Mutations in a minibinder against a DUF2188 domain-containing protein

The target is a DUF2188 domain-containing protein from Luteibacter anthropi, possibly a single domain of it.

Target sequence: MSPIFIFYPEINGRSWRVLVSGGKKTEFAKEGQAVAFAMSSAETLKRRGRAVKVFKESLAGHWVQLPIPVSSTQLPLGG

Starting design, a 93-residue minibinder: SLEYAGMSVAELVQEAEDMLGDLIELAKKYPHMRPQLREFKVQFRELRAAAKRSASAGVRRQAEKLLDDMEEYLMKHPAHPPPGSPAALAASQ

Structure prediction before any mutation:
Amino acid sequence: MSPIFIFYPEINGRSWRVLVSGGKKTEFAKEGQAVAFAMSSAETLKRRGRAVKVFKESLAGHWVQLPIPVSSTQLPLGG
Amino acid sequence: SLEYAGMSVAELVQEAEDMLGDLIELAKKYPHMRPQLREFKVQFRELRAAAKRSASAGVRRQAEKLLDDMEEYLMKHPAHPPPGSPAALAASQ
Repeated sequence: MSPIFIFYPEINGRSWRVLVSGGKKTEFAKEGQAVAFAMSSAETLKRRGRAVKVFKESLAGHWVQLPIPVSSTQLPLGG
Repeated sequence: SLEYAGMSVAELVQEAEDMLGDLIELAKKYPHMRPQLREFKVQFRELRAAAKRSASAGVRRQAEKLLDDMEEYLMKHPAHPPPGSPAALAASQ
């Protein structure tokens, strides 16, 4: 399983960080941007045949597994 | 588990190595994970040695168990140790 981690902002910081399997770290100003990047990264890993799960750090300091949406990307982009 | 169906023993060993590497990277931020990672490293070395000798169903189950144990660790353990726990005190020093 290839984990993706979304980190809650540190006390001295305001950025949400995403660690993708393979060591890539990317920062975002907003939670929604970090989650969207994590889900896009997860879809890429799934297309490569990898088992992937997304974990988000809560304010309480534990990992919460986020469900990965069933892809419908075979449909055209804009309706 | 169904998520590993269709993978060879060699592919499962590579998956375990990759996931262990991801946990090692995570432990740089969360040092309370280090004792458990030491145990996973031992288990991975044993798995790799067994897989060199055979691709048996027993070796396959060993690989899947290690992968499942690493996942279960993430699901059951906090990203930060609770305040006042032994791990929190060690991390603060």

The target's site is made largely of strands carrying P3, F5, F7, F55 and W63, along with the charged K25, K53 and E57. Its loops contribute M1, S21 to G23 and R50, among others. The binder meets this surface mainly through helices 1 and 3. All structures and outcomes here come from computer prediction, and none is measured in an experiment. Each trial mutates the best design so far, called the reference, and is compared with it.

Trial 1. With A79K in helix 3, the design is expected to be a weaker binder. The alanine rests against target E57 and W63 and forms a backbone hydrogen bond with target G61. The lysine variant cannot be placed reliably on the target, so its contacts are unknown. A long, positive side chain may suit this spot poorly, and the starting design remains the reference.

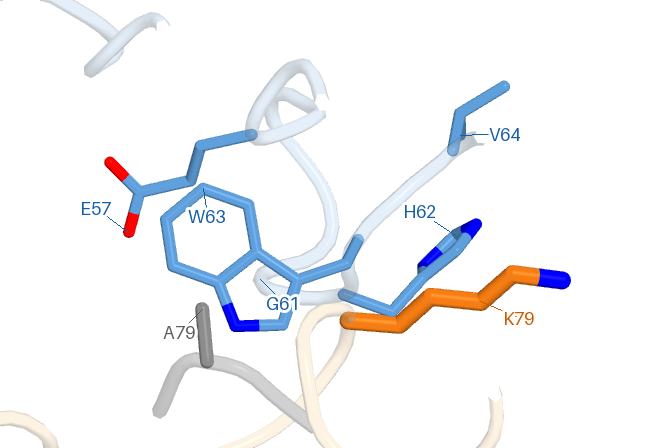
A79K, laid onto the earlier design's pose near target E57 and G61 to V64, with the old side chain gray, the new one orange and target residues blue. In every panel, a dashed line is a polar contact in that particular model; a bond that most other predictions lack is treated as absent in the text.

Trial 2. H77W, also in helix 3, leaves predicted binding about the same. Histidine and tryptophan both only graze target W63, so the larger ring finds little extra surface in this pose. Contacts elsewhere are both gained and lost, and the mutation is not kept.

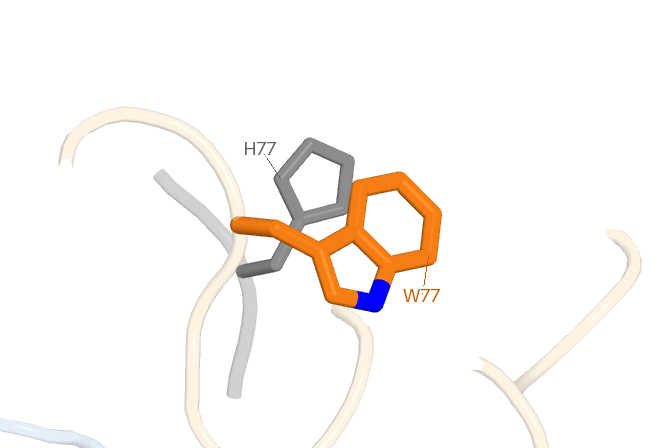
H77W, with no target residue close enough to be drawn.

Trial 3. The A79D variant is expected to bind about as well as the reference, which stays. Aspartate gives up the alanine's packing and its backbone bond to target G61, and only brushes target H62 and W63. Those alanine contacts therefore seem dispensable, which suggests that the result of trial 1 reflects the length or charge of lysine.

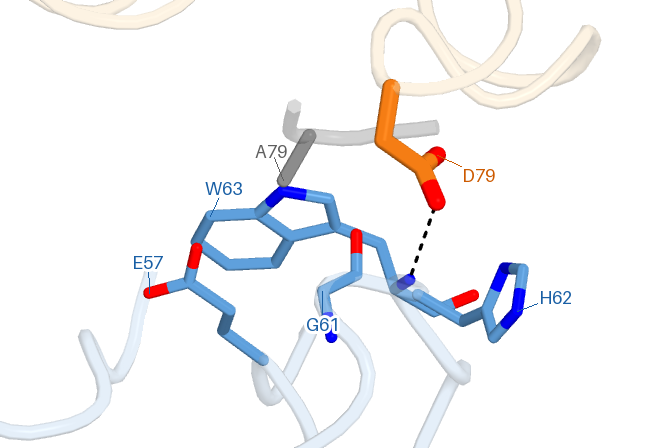
A79D beside target E57, G61, H62 and W63.

Trial 4. P78L in helix 3 is expected to give a much stronger binder. Proline makes only glancing contact with target G61, H62 and W63, whereas leucine packs against target F55 and W63. A hydrophobic side chain suits these aromatic rings, and removing proline may also favor the helix. The pose shifts as well, with binder K29 gaining a salt bridge to target E57 and binder D18 losing one to target R50. This variant becomes the reference.

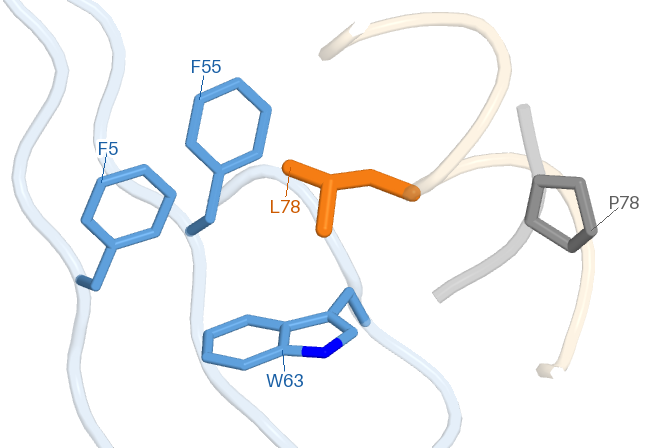
P78L with target F5, F55 and W63, the old binder laid onto the new pose.

Trial 5. E3A, in the binder's N-terminal loop, is expected to make a weaker binder. In the reference, the glutamate hydrogen-bonds to the backbone of target M1 and lies against target M1 and A51. Alanine is short, has no side-chain hydrogen-bond acceptor and keeps no lasting contact, which probably explains the loss. E3 is retained.

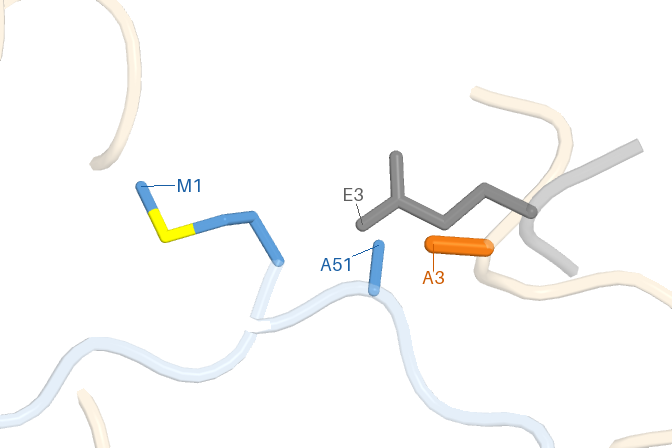
E3A near target M1 and A51.

Trial 6. A weaker binder is also expected from E3L. Leucine restores bulk, yet it holds neither the hydrogen bond to target M1 nor the packing against target M1 and A51. Together the two substitutions suggest that glutamate's polar tip is what holds this residue to the target. The reference is unchanged.

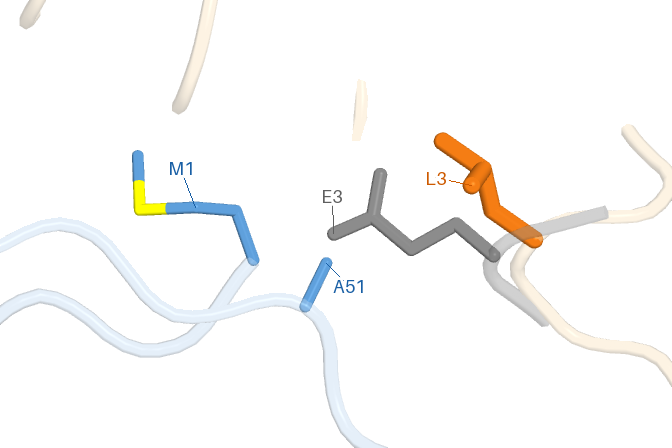
E3L near target M1 and A51.

Trial 7. The L78S variant is expected to be a much weaker binder. Serine still touches target F55 and W63, but a small, polar side chain probably covers these rings far less well than leucine. Binder L74 also loses contact with target P3, and binder Y30 loses its hydrogen bond to target W63. L78 stays.

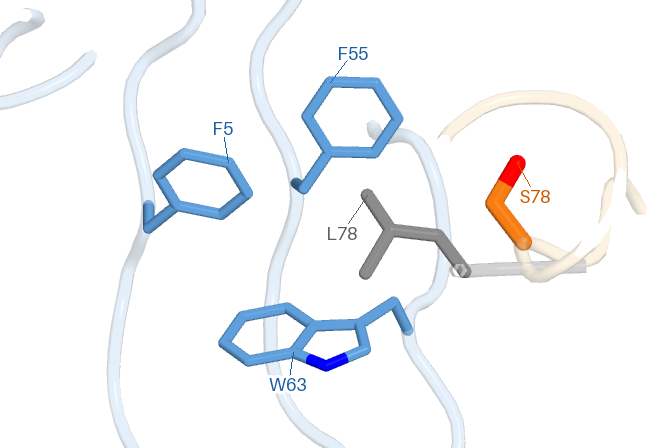
L78S with target F5, F55 and W63.

Trial 8. D22Y in helix 1 is expected to yield a much weaker binder. Aspartate lies against target F5 and S21 and hydrogen-bonds to S21 and the backbone of target G22. Tyrosine reaches further, packing against target P3, F5, L19, V20 and S21 and bonding to the backbone of P3, V20 and S21. This wider contact does not explain the decline. The ring may crowd a spot better suited to a short acid, and the salt bridge from binder E71 to target K53 also disappears. The mutation is dropped.

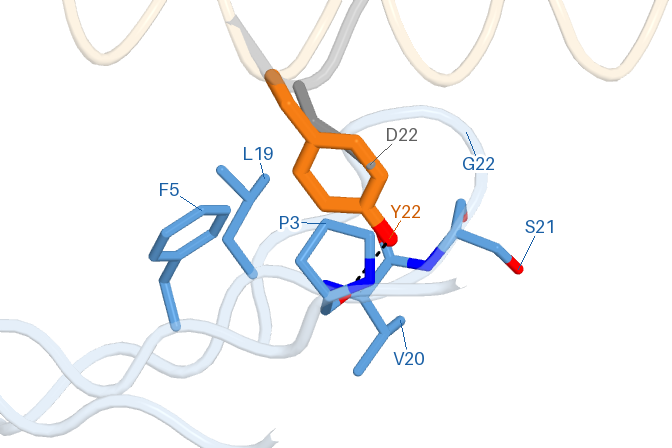
D22Y among target P3, F5 and L19 to G22.

Trial 9. H77W, now made in the design carrying L78, is expected to give a stronger binder. Here histidine has no persistent target contact, while tryptophan packs against target W63, although binder L26 and Y30 lose their packing on that ring. In helix 1, binder D18 gains hydrogen bonds to target S21 and G22, and binder M19 meets target P3. The contrast with trial 2 suggests that the pose adopted with L78 lets the tryptophan reach W63. This variant is the new reference.

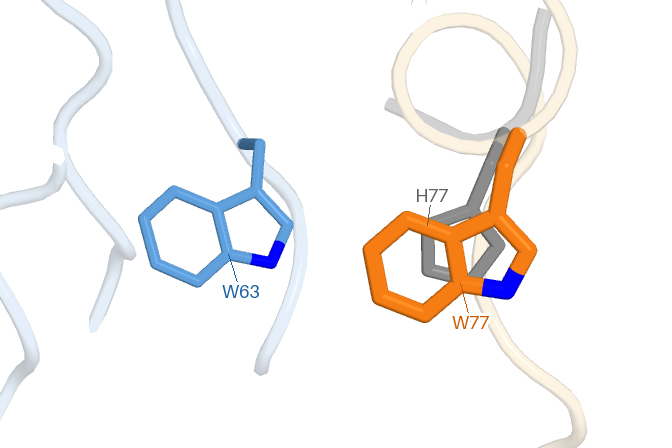
H77W beside target W63.

Trial 10. With E25S in helix 1, a much weaker binder is expected. Glutamate packs along target L19, G23 and K25 and forms a salt bridge with K25, whereas serine scarcely reaches L19. The position appears to need length, negative charge or both, since this mutation removes them together. Binder D18 also loses its bonds to target S21 and G22, and E25 is retained.

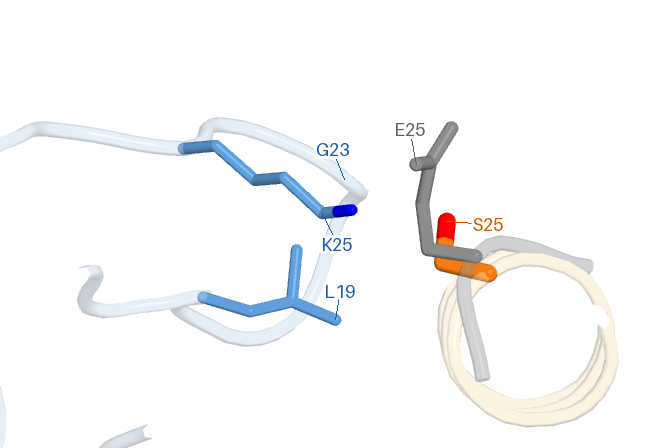
E25S near target L19, G23 and K25.

Trial 11. E71V in helix 3 is expected to produce a weaker binder. Both residues pack against target M1, so their direct contacts do not account for the difference. Valine is less favorable in a helix and removes a negative charge near target K53, although the current reference has no salt bridge there. The bonds from binder D18 to target S21 and G22 are again lost. The reference stands.

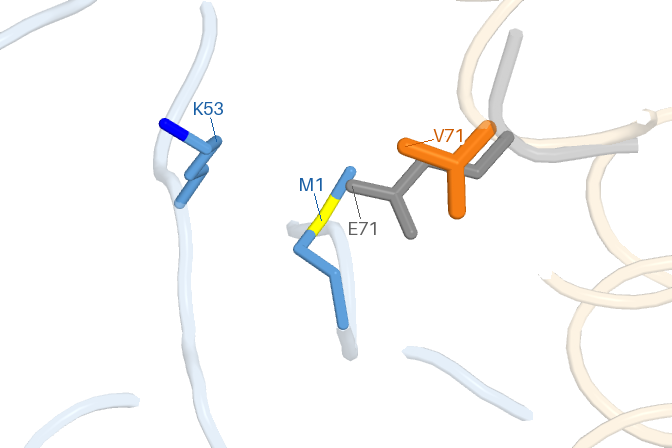
E71V near target M1 and K53.

Trial 12. Predicted binding is essentially unchanged by A10S in helix 1. Neither residue makes lasting contact with the target, so the added hydroxyl has no partner there. The mutation is not carried forward.

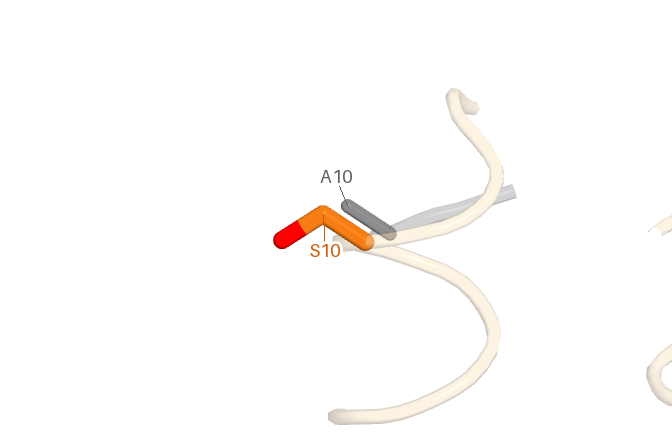
A10S, with no target residue near enough to appear.

Trial 13. A87L in helix 4 is expected to make a binder of similar strength. Alanine has no regular target contact, and leucine reaches target G61. A loop glycine offers little hydrophobic surface, which may be why the new contact brings no clear benefit. A87 stays.

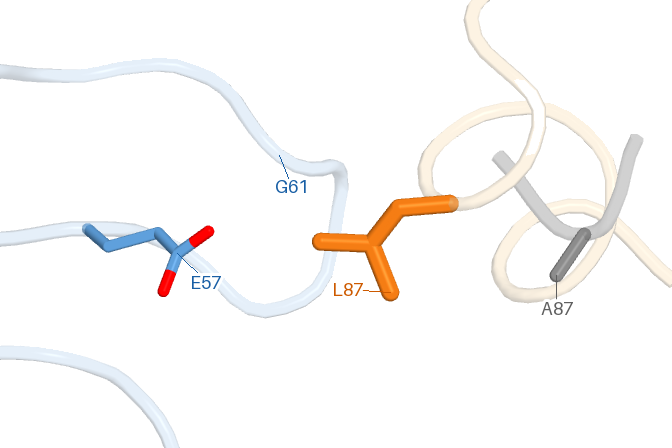
A87L near target E57 and G61, the old binder laid onto the new pose.

Trial 14. The P82M variant, mutated in the loop after helix 3, is expected to be a stronger binder. Proline touches target G61, whereas methionine has no stable target contact, so the gain is probably indirect. Removing proline may free the loop to reposition helix 4, where binder P86 now packs against target W63 and binder A90 against target H62. Binder E71 also regains its salt bridge with target K53. The variant becomes the reference.

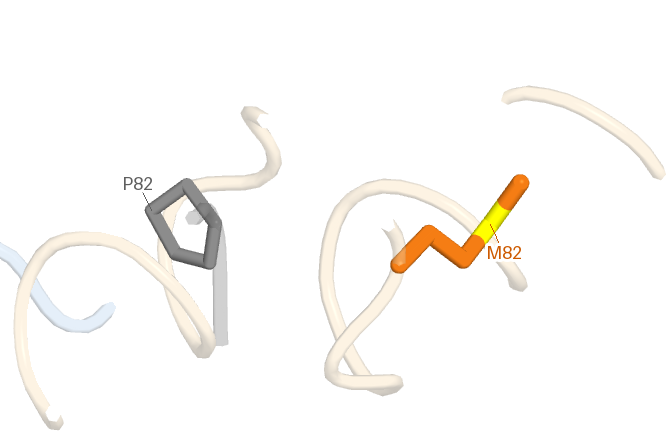
P82M, the old binder laid onto the new pose, with no target residue close enough to be drawn.

Trial 15. L78I is expected to give a weaker binder. Isoleucine contacts target F55 and W63 just as leucine does, but it branches closer to the backbone and may fit the rings or the helix less well. Binder M19 loses target P3, and binder A90 loses target H62. Hydrophobicity alone seems insufficient here, and leucine is kept.

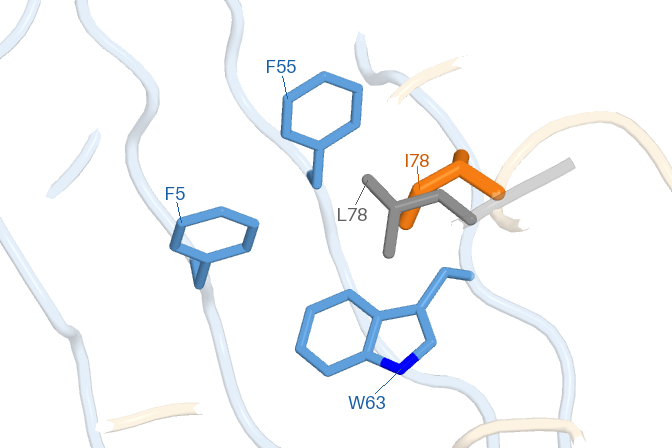
L78I with target F5, F55 and W63.

Trial 16. L74F in helix 3 is expected to make a much weaker binder. Leucine packs against target P3 and F5, and phenylalanine extends this to target M1 and F55. Meanwhile, binder D18 loses its bonds to target S21 and G22, and binder M19 leaves target P3. The larger ring may push helix 1 out of its preferred position. The mutation is not adopted.

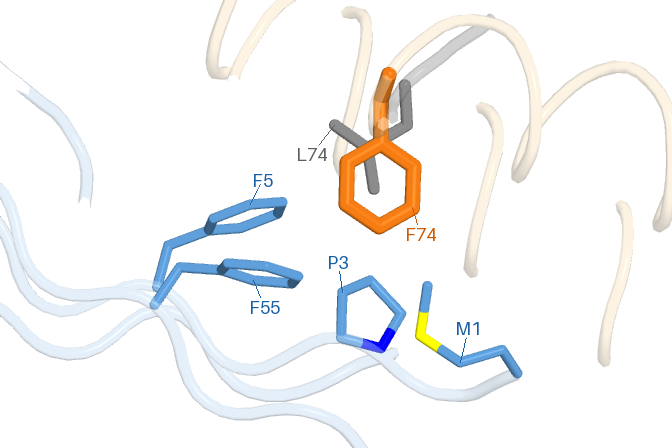
L74F among target M1, P3, F5 and F55.

The best design overall is that of trial 14, which carries H77W, P78L and P82M. Its modelled interface is confident, and it is expected to be a much stronger binder than the starting design.

Final design: SLEYAGMSVAELVQEAEDMLGDLIELAKKYPHMRPQLREFKVQFRELRAAAKRSASAGVRRQAEKLLDDMEEYLMKWLAHPMPGSPAALAASQ

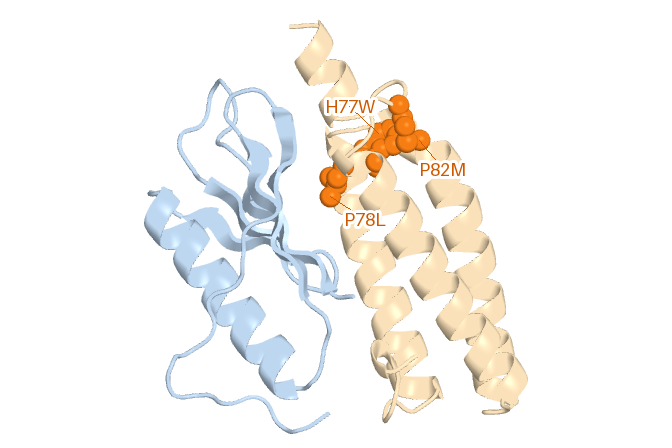
The final complex, with the target pale blue, the binder pale orange and the side chains that differ from the start shown as orange spheres.

The predictions favor a hydrophobic center of well-fitted side chains. Binder position 78 prefers leucine against target F55 and W63, over proline, serine or isoleucine, and position 74 prefers leucine to phenylalanine against target P3 and F5. Binder L26 and M75 also cover this surface but are not tested. With L78 present, tryptophan is favored at binder position 77, and methionine does better than proline at loop position 82, apparently indirectly.

Around this center, the predictions favor acidic binder residues: E3 at target M1, D22 at the target's S21 to G23 loop, E25 at target K25 and E71 near target K53. They argue against replacing these with the uncharged residues tried, and against lysine at binder position 79. Extra bulk at binder positions 22 and 74 is also best avoided, since it widens contact yet sharply weakens predicted binding.